# An antibody Fv against the arginine-rich helix of a DUF2635 protein

An arginine near the end of a helix stood out on the DUF2635 domain-containing protein from Alphaproteobacteria, since both chains of the starting antibody Fv converged on it. All structures and outcomes described here were computed, and no statement about binding rests on a measurement.

Target sequence: MTNFFLKPALGADGAPVLVRDPETHVPLSALGEWKQAVPYWMRRLRDGDVIDATPVADAVDRPRKRRPEPTAD

Starting design: VH: EVQLLESGGGLVQPGGSLRLSCAASGFTFSSYDMNWVRQAPGKGLEWVSSISSDGSRIYYADSVKGRFTISRDNSKNTLYLQMNSLRAEDTAVYYCAGEDDYLAMDVWGQGTTVTVSS VL: DIQMTQSPSSLSASVGDRVTITCRSSQRIIISLNWYQQKPGKAPKLLIFVASNLQSGVPSRFRGSGSETDFTLTISGLQPEDSATYYCQQAISQTQTFGGGTKVEIK

Here is the predicted structure of the unmutated complex.
Amino acid sequence: MTNFFLKPALGADGAPVLVRDPETHVPLSALGEWKQAVPYWMRRLRDGDVIDATPVADAVDRPRKRRPEPTAD
Amino acid sequence: EVQLLESGGGLVQPGGSLRLSCAASGFTFSSYDMNWVRQAPGKGLEWVSSISSDGSRIYYADSVKGRFTISRDNSKNTLYLQMNSLRAEDTAVYYCAGEDDYLAMDVWGQGTTVTVSS
Amino acid sequence: DIQMTQSPSSLSASVGDRVTITCRSSQRIIISLNWYQQKPGKAPKLLIFVASNLQSGVPSRFRGSGSETDFTLTISGLQPEDSATYYCQQAISQTQTFGGGTKVEIK
């Protein structure tokens, strides 16, 4: 499973664009979060709502690909 | 049956204009991002322009920016490309293509030919 | 714009051969890479989406792999009907781009 590190893009007012995770409904942190490269996030990236801030592999250890964690009820 | 059918191609002089249409049927046109892709004779595919499903996001290749205008009418299931200030290098087959949720062009028309020549 | 470099530009192979086509992007596109097949006089047809997912109706001898900047289309057991030109395409940018194409011919 492929992941990338996403941050909200900046809006016209210079503030982070509000983008919610479609599963948790929690706003994407302005500091960034690891997300799976699924259609929702890929479209947010192309539409300019989020930016790809994935560290360069030579400079930062990347998380190993893992199964998604079980979600709490 | 899913179909895209382009029309409006033809022979035009440099500096002229043409308007291409792409009629969609057999799927929910209003839920698809739409693209124009062209192919010059003997050459590869070149993306030209895209328009989001609701028409709010429009993008152009640098080679056509300022000369071409993409639009759509979801009530008529039709995509358009207005081409102005045509040049010889715009000579190509023009395809319309529908883009699914995976950002892949999974539906293509058969193309309409534009020839720009004196 | 993100440049997409395909290699080779053409190849000739026999029925039953394993054929490998590569696509390299000028910047990171993660897995946002699609493959299309085009036969002479026909519109392109989607083969593989999101790097490795086979489109419905496409034979299982086609396989996509890769991520980040390096991607591969493999045809295992080439058939006569696979004679076509193959294009990769990045979909991560607002200005989408295709590779230059790879023409596959049957000996």

Binder residues are labelled HC (heavy chain) or LC (light chain) and numbered sequentially along each chain; unlabelled residues belong to the target. Initially, that arginine, Arg46, formed salt bridges with HC Asp33 and HC Glu99 and hydrogen bonds with LC Ala91 and LC Gln94. Each round mutated the incumbent, the best design up to that point, and was compared with it.

## CDR-H3 and CDR-L1 at the helix and strand

In round 1, HC Leu103→Tyr with LC Ile30→Phe made the modelled interface deteriorate sharply. The leucine had rested against Met42, Arg43 and Arg46, and the isoleucine against Phe4 on a strand. The variant could not be placed reliably, leaving the effect of each larger side chain unknown.

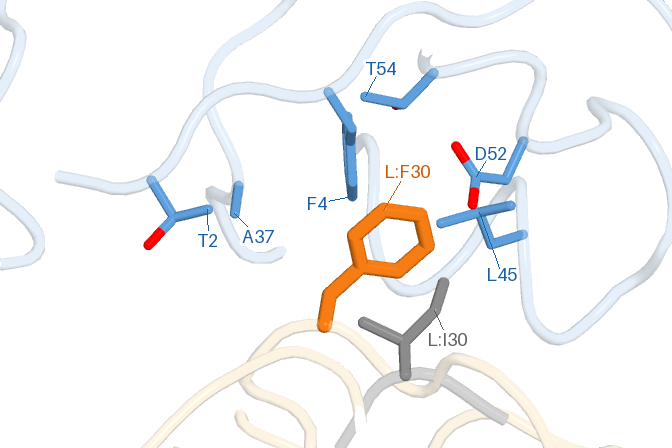
LC Ile30→Phe near Thr2, Phe4 and Ala37, with the old side chain gray, the new one orange and target residues blue. Throughout, dashed lines are the polar contacts of just the one model drawn; a bond that most other predictions lack is treated as absent in the text.

Round 2 paired HC Leu103→Gly with LC Ser93→Gly and came out behind in the prediction. No dependable pose emerged. Glycine removed the leucine's nonpolar surface and the serine's marginal contact with Arg46, and may also have loosened both loops.

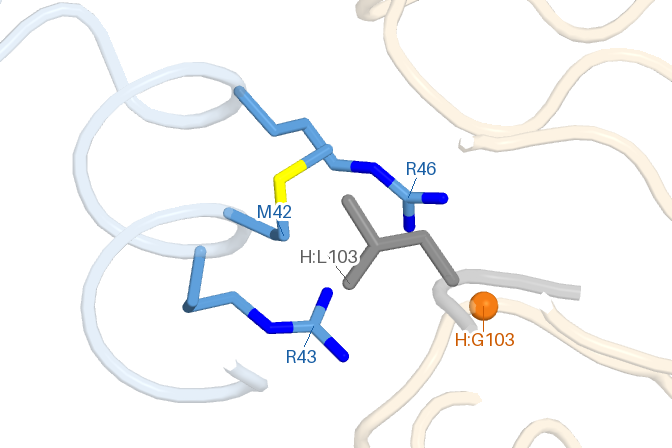
HC Leu103→Gly beside Met42, Arg43 and Arg46.

Round 3 combined HC Asp101→Tyr, HC Leu103→Tyr and LC Ile30→Phe, and the modelled interface improved. HC Asp101 had only grazed Pro39 and Arg43, whereas the tyrosine lay against Arg43 and hydrogen-bonded to it through its backbone. HC Tyr103 contacted Arg43 and Arg46 and hydrogen-bonded to Asp47, while LC Phe30 covered Thr2, Phe4 and Ala37. LC Ile31 and LC Ile92 gained Met42, although HC Asp33 lost its salt bridges.

Only HC Asp101→Tyr distinguished this variant from round 1, so it accounted for that reversal, perhaps because an aromatic ring can lie along an arginine side chain. All three mutations were carried forward.

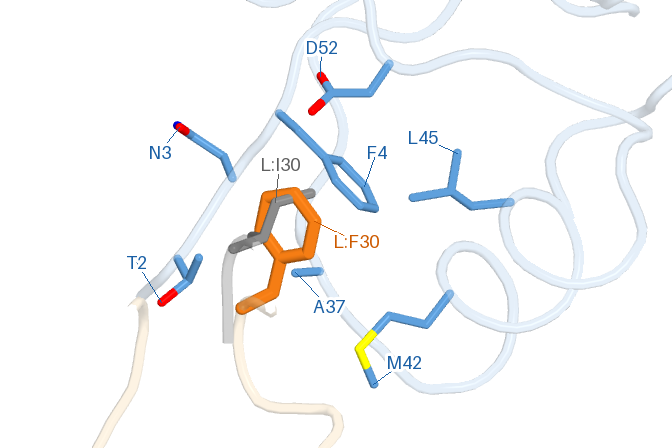
LC Ile30→Phe among Thr2, Phe4 and Ala37.

## Contacts around Met42, Asp47 and Phe4

HC Arg57→Glu and LC Ile92→Gln, in round 4, were predicted to be strongly deleterious, and the pose became uncertain. The CDR-H2 arginine had formed a salt bridge with Asp47, and the isoleucine had touched Met42 and Leu45. Placing an acid near an acid, or an amide on a nonpolar patch, could each have been responsible.

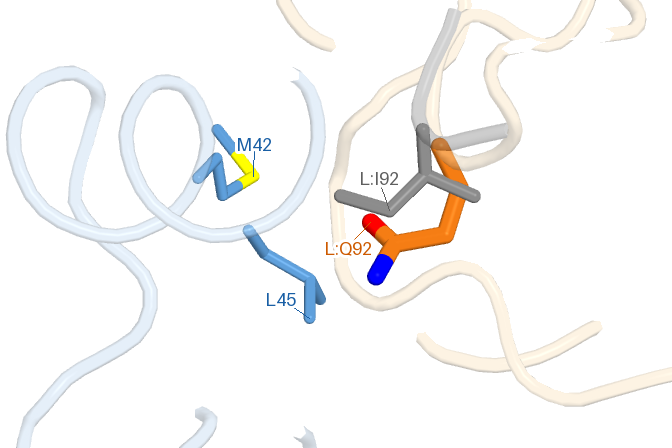
LC Ile92→Gln near Met42 and Leu45, with the variant superimposed on the earlier design's pose.

With HC Tyr103→His and LC Ile31→Leu, round 5 fell behind in the prediction. Histidine stayed against Arg43 and Arg46 but exchanged the Asp47 hydrogen bond for one to Arg46, possibly because of its shorter reach. Leucine preserved the Met42 contact.

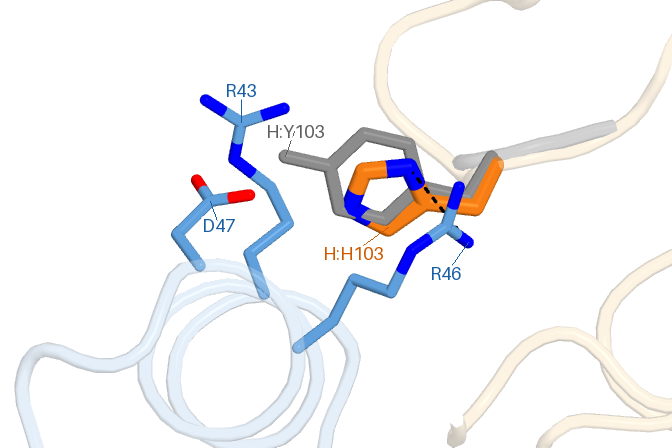
HC Tyr103→His beside Arg43, Arg46 and Asp47.

The modelled interface deteriorated in round 6 under HC Tyr101→Ile and HC Tyr103→Glu. Glutamate formed salt bridges with Arg43 and Arg46, and HC Asp33 regained Arg43. However, the Asp47 hydrogen bond disappeared, and isoleucine gave up Arg43 and merely brushed Pro39. The added charge pairs apparently did not compensate for the lost tyrosines.

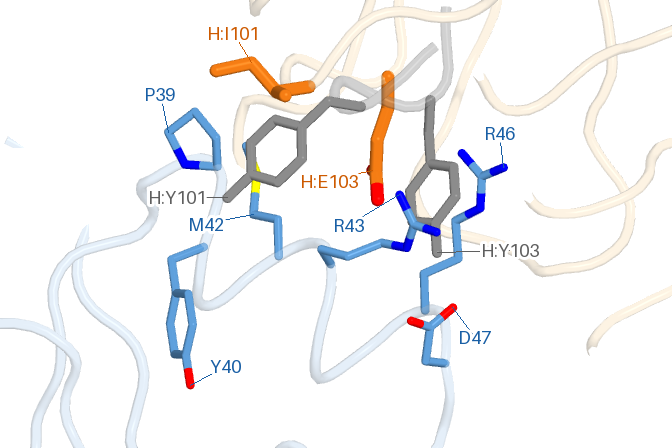
HC Tyr101→Ile and HC Tyr103→Glu near Pro39, Arg43, Arg46 and Asp47.

Round 7 introduced LC Arg28→Tyr and LC Phe30→Met, which came out far behind in the prediction. The arginine had hydrogen-bonded to the backbone of Asn3, and the phenylalanine had spanned Thr2, Phe4 and Ala37. Without a trustworthy pose, weakened attachment at this strand was only an inference.

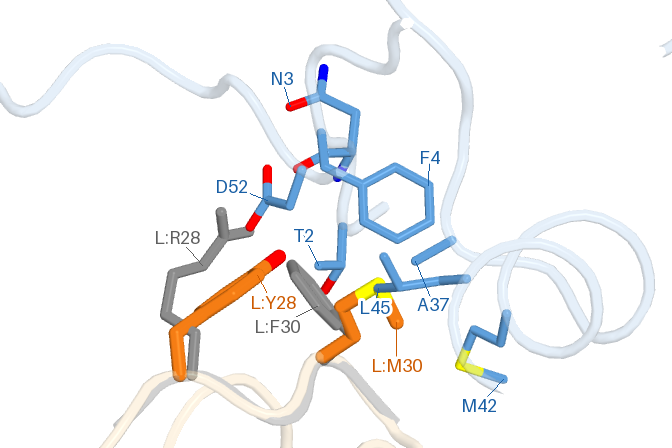
LC Arg28→Tyr and LC Phe30→Met near Thr2, Asn3, Phe4 and Ala37, overlaid on the earlier design's pose.

In round 8, HC Tyr103→Gly with LC Ile31→Pro was predicted to be highly deleterious, and no convincing placement was found. Glycine removed the ring that had met Arg43, Arg46 and Asp47. Proline, which constrains the backbone, may have distorted CDR-L1 where the isoleucine had touched Met42.

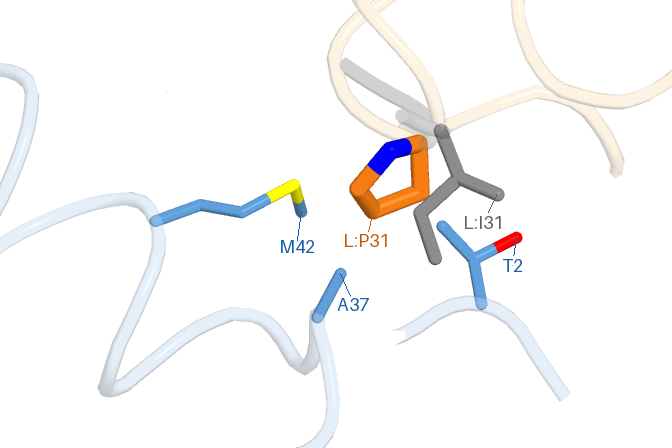
LC Ile31→Pro near Thr2, Ala37 and Met42, overlaid on the earlier design's pose.

Round 9 tested HC Tyr103→His with LC Phe30→Tyr, and the modelled interface deteriorated. LC Tyr30 kept the phenylalanine's contacts and added a hydrogen bond to Asp52, while histidine again lost Asp47. The histidine shared with round 5 was a plausible cause, but it was never tested alone.

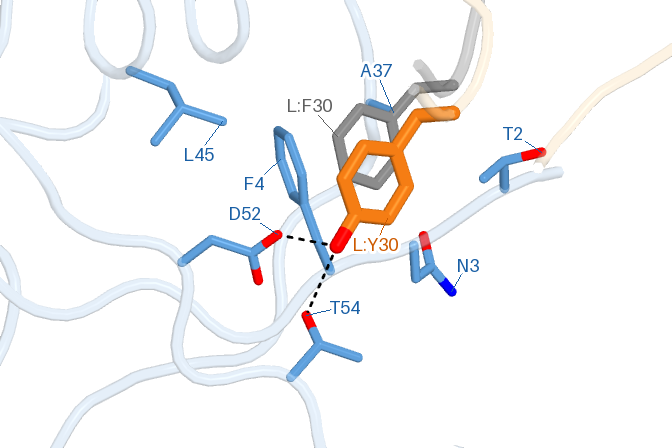
LC Phe30→Tyr beside Thr2, Phe4, Ala37 and Asp52.

## The heavy-chain loops

HC Tyr103→Asp and HC Ala104→Gly, in round 10, were predicted to be beneficial. Neither new residue held a steady target contact, so the tyrosine's interactions were lost. Elsewhere, HC Asp33 recovered its salt bridges with Arg43 and Arg46, and HC Tyr101 reached Tyr40. The benefit was probably indirect, perhaps through a rearranged CDR-H3. Both mutations entered the incumbent.

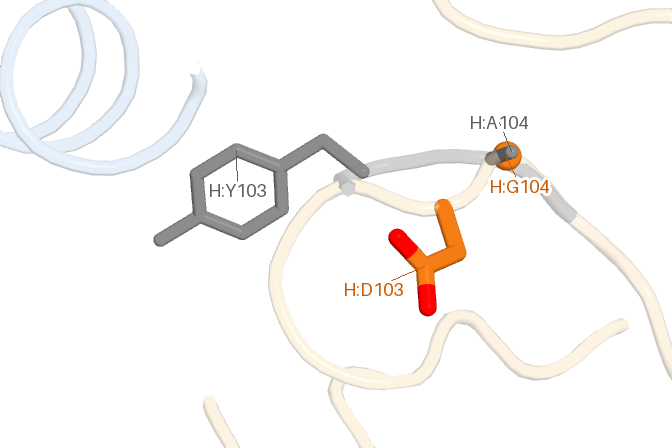
HC Tyr103→Asp and HC Ala104→Gly, with the old binder laid onto the new pose and no target residue close enough to be drawn.

Round 11, with HC Asp54→Asn and HC Asp103→Tyr, came out ahead in the prediction, and both mutations were kept. HC position 54 made no lasting contact before or after. The restored tyrosine now lay against Pro39, a suitable partner for an aromatic ring, instead of returning to the arginines. This suggested that HC Gly104 had changed the loop's arrangement, although no single mutation could be credited.

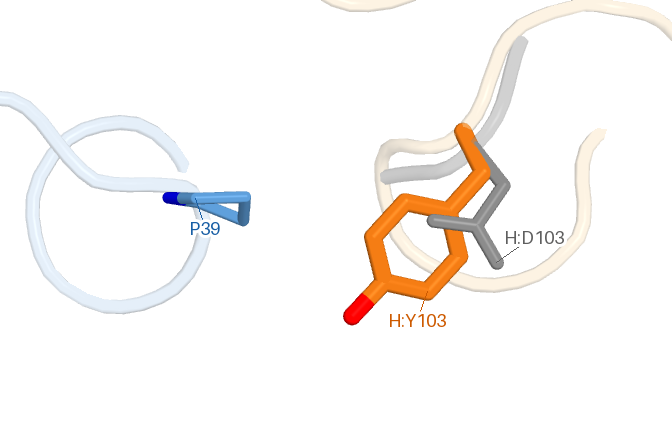
HC Asp103→Tyr next to Pro39.

## The face around Arg43 and Arg46

Round 12 brought HC Tyr101→Glu and LC Phe30→Ile, and the modelled interface deteriorated markedly. HC Tyr101 had by then engaged Pro39, Tyr40 and Arg43, with hydrogen bonds to Arg44 and, through its backbone, to Arg43 and Arg46. Glutamate retained only Arg43, albeit with a salt bridge. Isoleucine kept Phe4 and reached Met42 but lost Thr2 and Ala37. Reduced coverage at both sites was a likely cause.

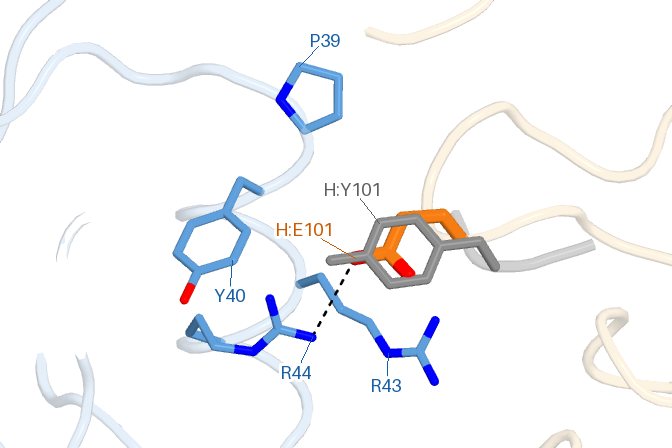
HC Tyr101→Glu facing Pro39, Tyr40, Arg43 and Arg44.

The pairing of HC Asp33→Thr and LC Val50→Thr in round 13 was predicted to be severely deleterious. The neutral HC Thr33 lost the salt bridges to Arg43 and Arg46, and HC Tyr101 lost Tyr40, Arg44 and Arg46. LC Val50 had only skimmed Pro39 and Met42, so removing the CDR-H1 acid seemed the likelier explanation.

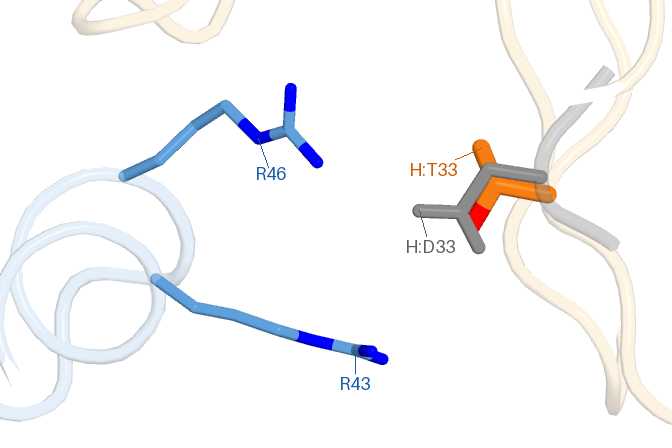
HC Asp33→Thr near Arg43 and Arg46.

For HC Tyr59→Lys with LC Gln96→Arg, in round 14, the prediction placed the variant behind the incumbent. Lysine lost the tyrosine's faint contacts with Arg46 and Asp47. LC Arg96 pressed against Arg46, which glutamine had scarcely reached, and the adjacent positive charges probably repelled each other.

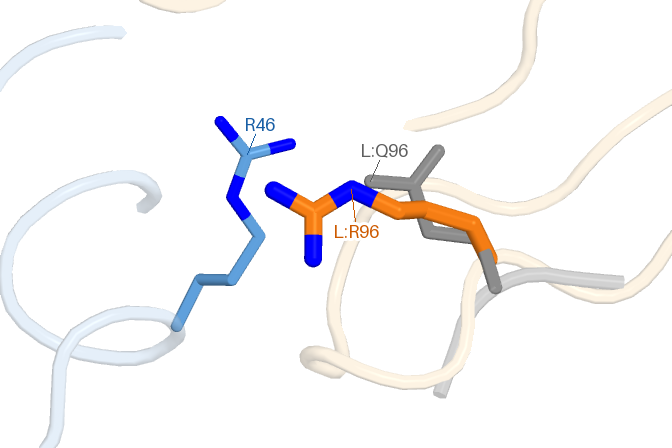
LC Gln96→Arg next to Arg46.

In round 15, HC Tyr101→Leu and LC Ser52→Asn caused a large deterioration of the modelled interface. Of the tyrosine's interactions, leucine preserved only the backbone hydrogen bond to Arg43. LC position 52 had no steady contact in either form, suggesting that an aliphatic side chain could not replace the ring at HC position 101.

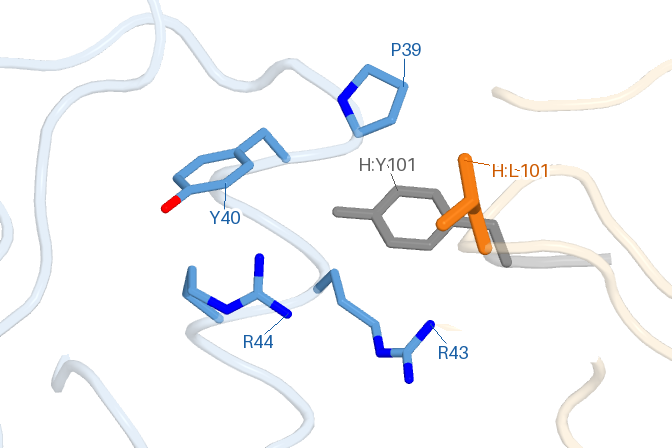
HC Tyr101→Leu facing Pro39, Tyr40, Arg43 and Arg44.

Round 16 combined HC Tyr101→Trp with LC Ile92→Met and came out far behind in the prediction. Tryptophan kept the ring contacts and backbone hydrogen bonds but, lacking a hydroxyl, lost the bond to Arg44. Methionine held Met42 but not Leu45. Either loss might have mattered.

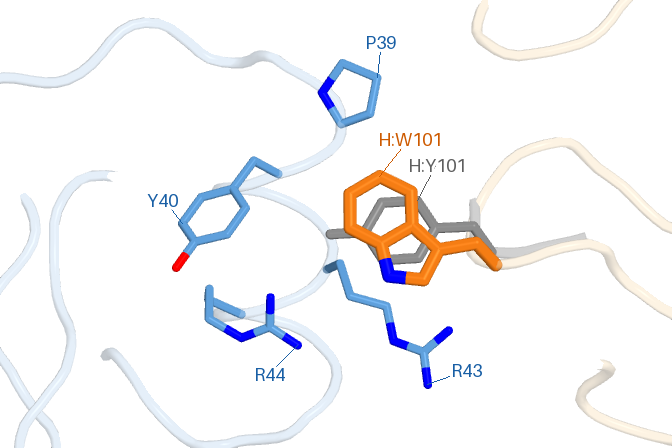
HC Tyr101→Trp facing Pro39, Tyr40, Arg43 and Arg44.

## The interface as a whole

The round 11 design was the best overall, coming out far ahead of the start with a confidently predicted interface. It carried HC Asp54→Asn, HC Asp101→Tyr, HC Leu103→Tyr, HC Ala104→Gly and LC Ile30→Phe.

Final design: VH: EVQLLESGGGLVQPGGSLRLSCAASGFTFSSYDMNWVRQAPGKGLEWVSSISSNGSRIYYADSVKGRFTISRDNSKNTLYLQMNSLRAEDTAVYYCAGEDYYYGMDVWGQGTTVTVSS VL: DIQMTQSPSSLSASVGDRVTITCRSSQRIFISLNWYQQKPGKAPKLLIFVASNLQSGVPSRFRGSGSETDFTLTISGLQPEDSATYYCQQAISQTQTFGGGTKVEIK

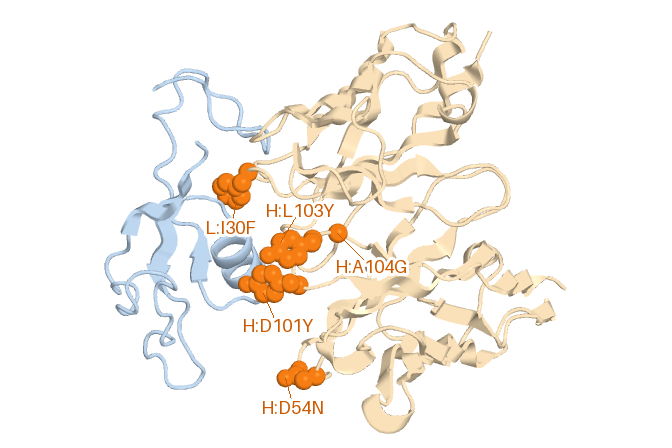
The whole final complex, with the target pale blue, the binder pale orange and side chains differing from the start as orange spheres.

The predictions favored meeting the target's arginines with both acids and aromatic rings. HC Asp33 paired with Arg43 and Arg46, and HC Glu99 with Arg46, which also hydrogen-bonded to LC Ala91 and LC Gln94. Tyrosine was preferred at HC position 101, spanning Pro39, Tyr40, Arg43 and Arg44. HC Tyr102 covered Pro39, Met42 and both central arginines, while HC Tyr103, followed by glycine, met Pro39.

Around this core, the favored design placed positive HC Arg57 against Asp47 and Asp49, aromatic LC Phe30 over Thr2, Phe4 and Ala37, and LC Arg28 at the Asn3 backbone. Nonpolar LC Ile31 and LC Ile92 met Met42, with the latter also reaching Leu45.

Although mutations were tested in combination, the predictions argued against like charges near Arg46 or Asp47, polar substitution at LC Ile92, proline at LC Ile31, removing HC Asp33, and replacing HC Tyr101, even in exchange for a salt bridge.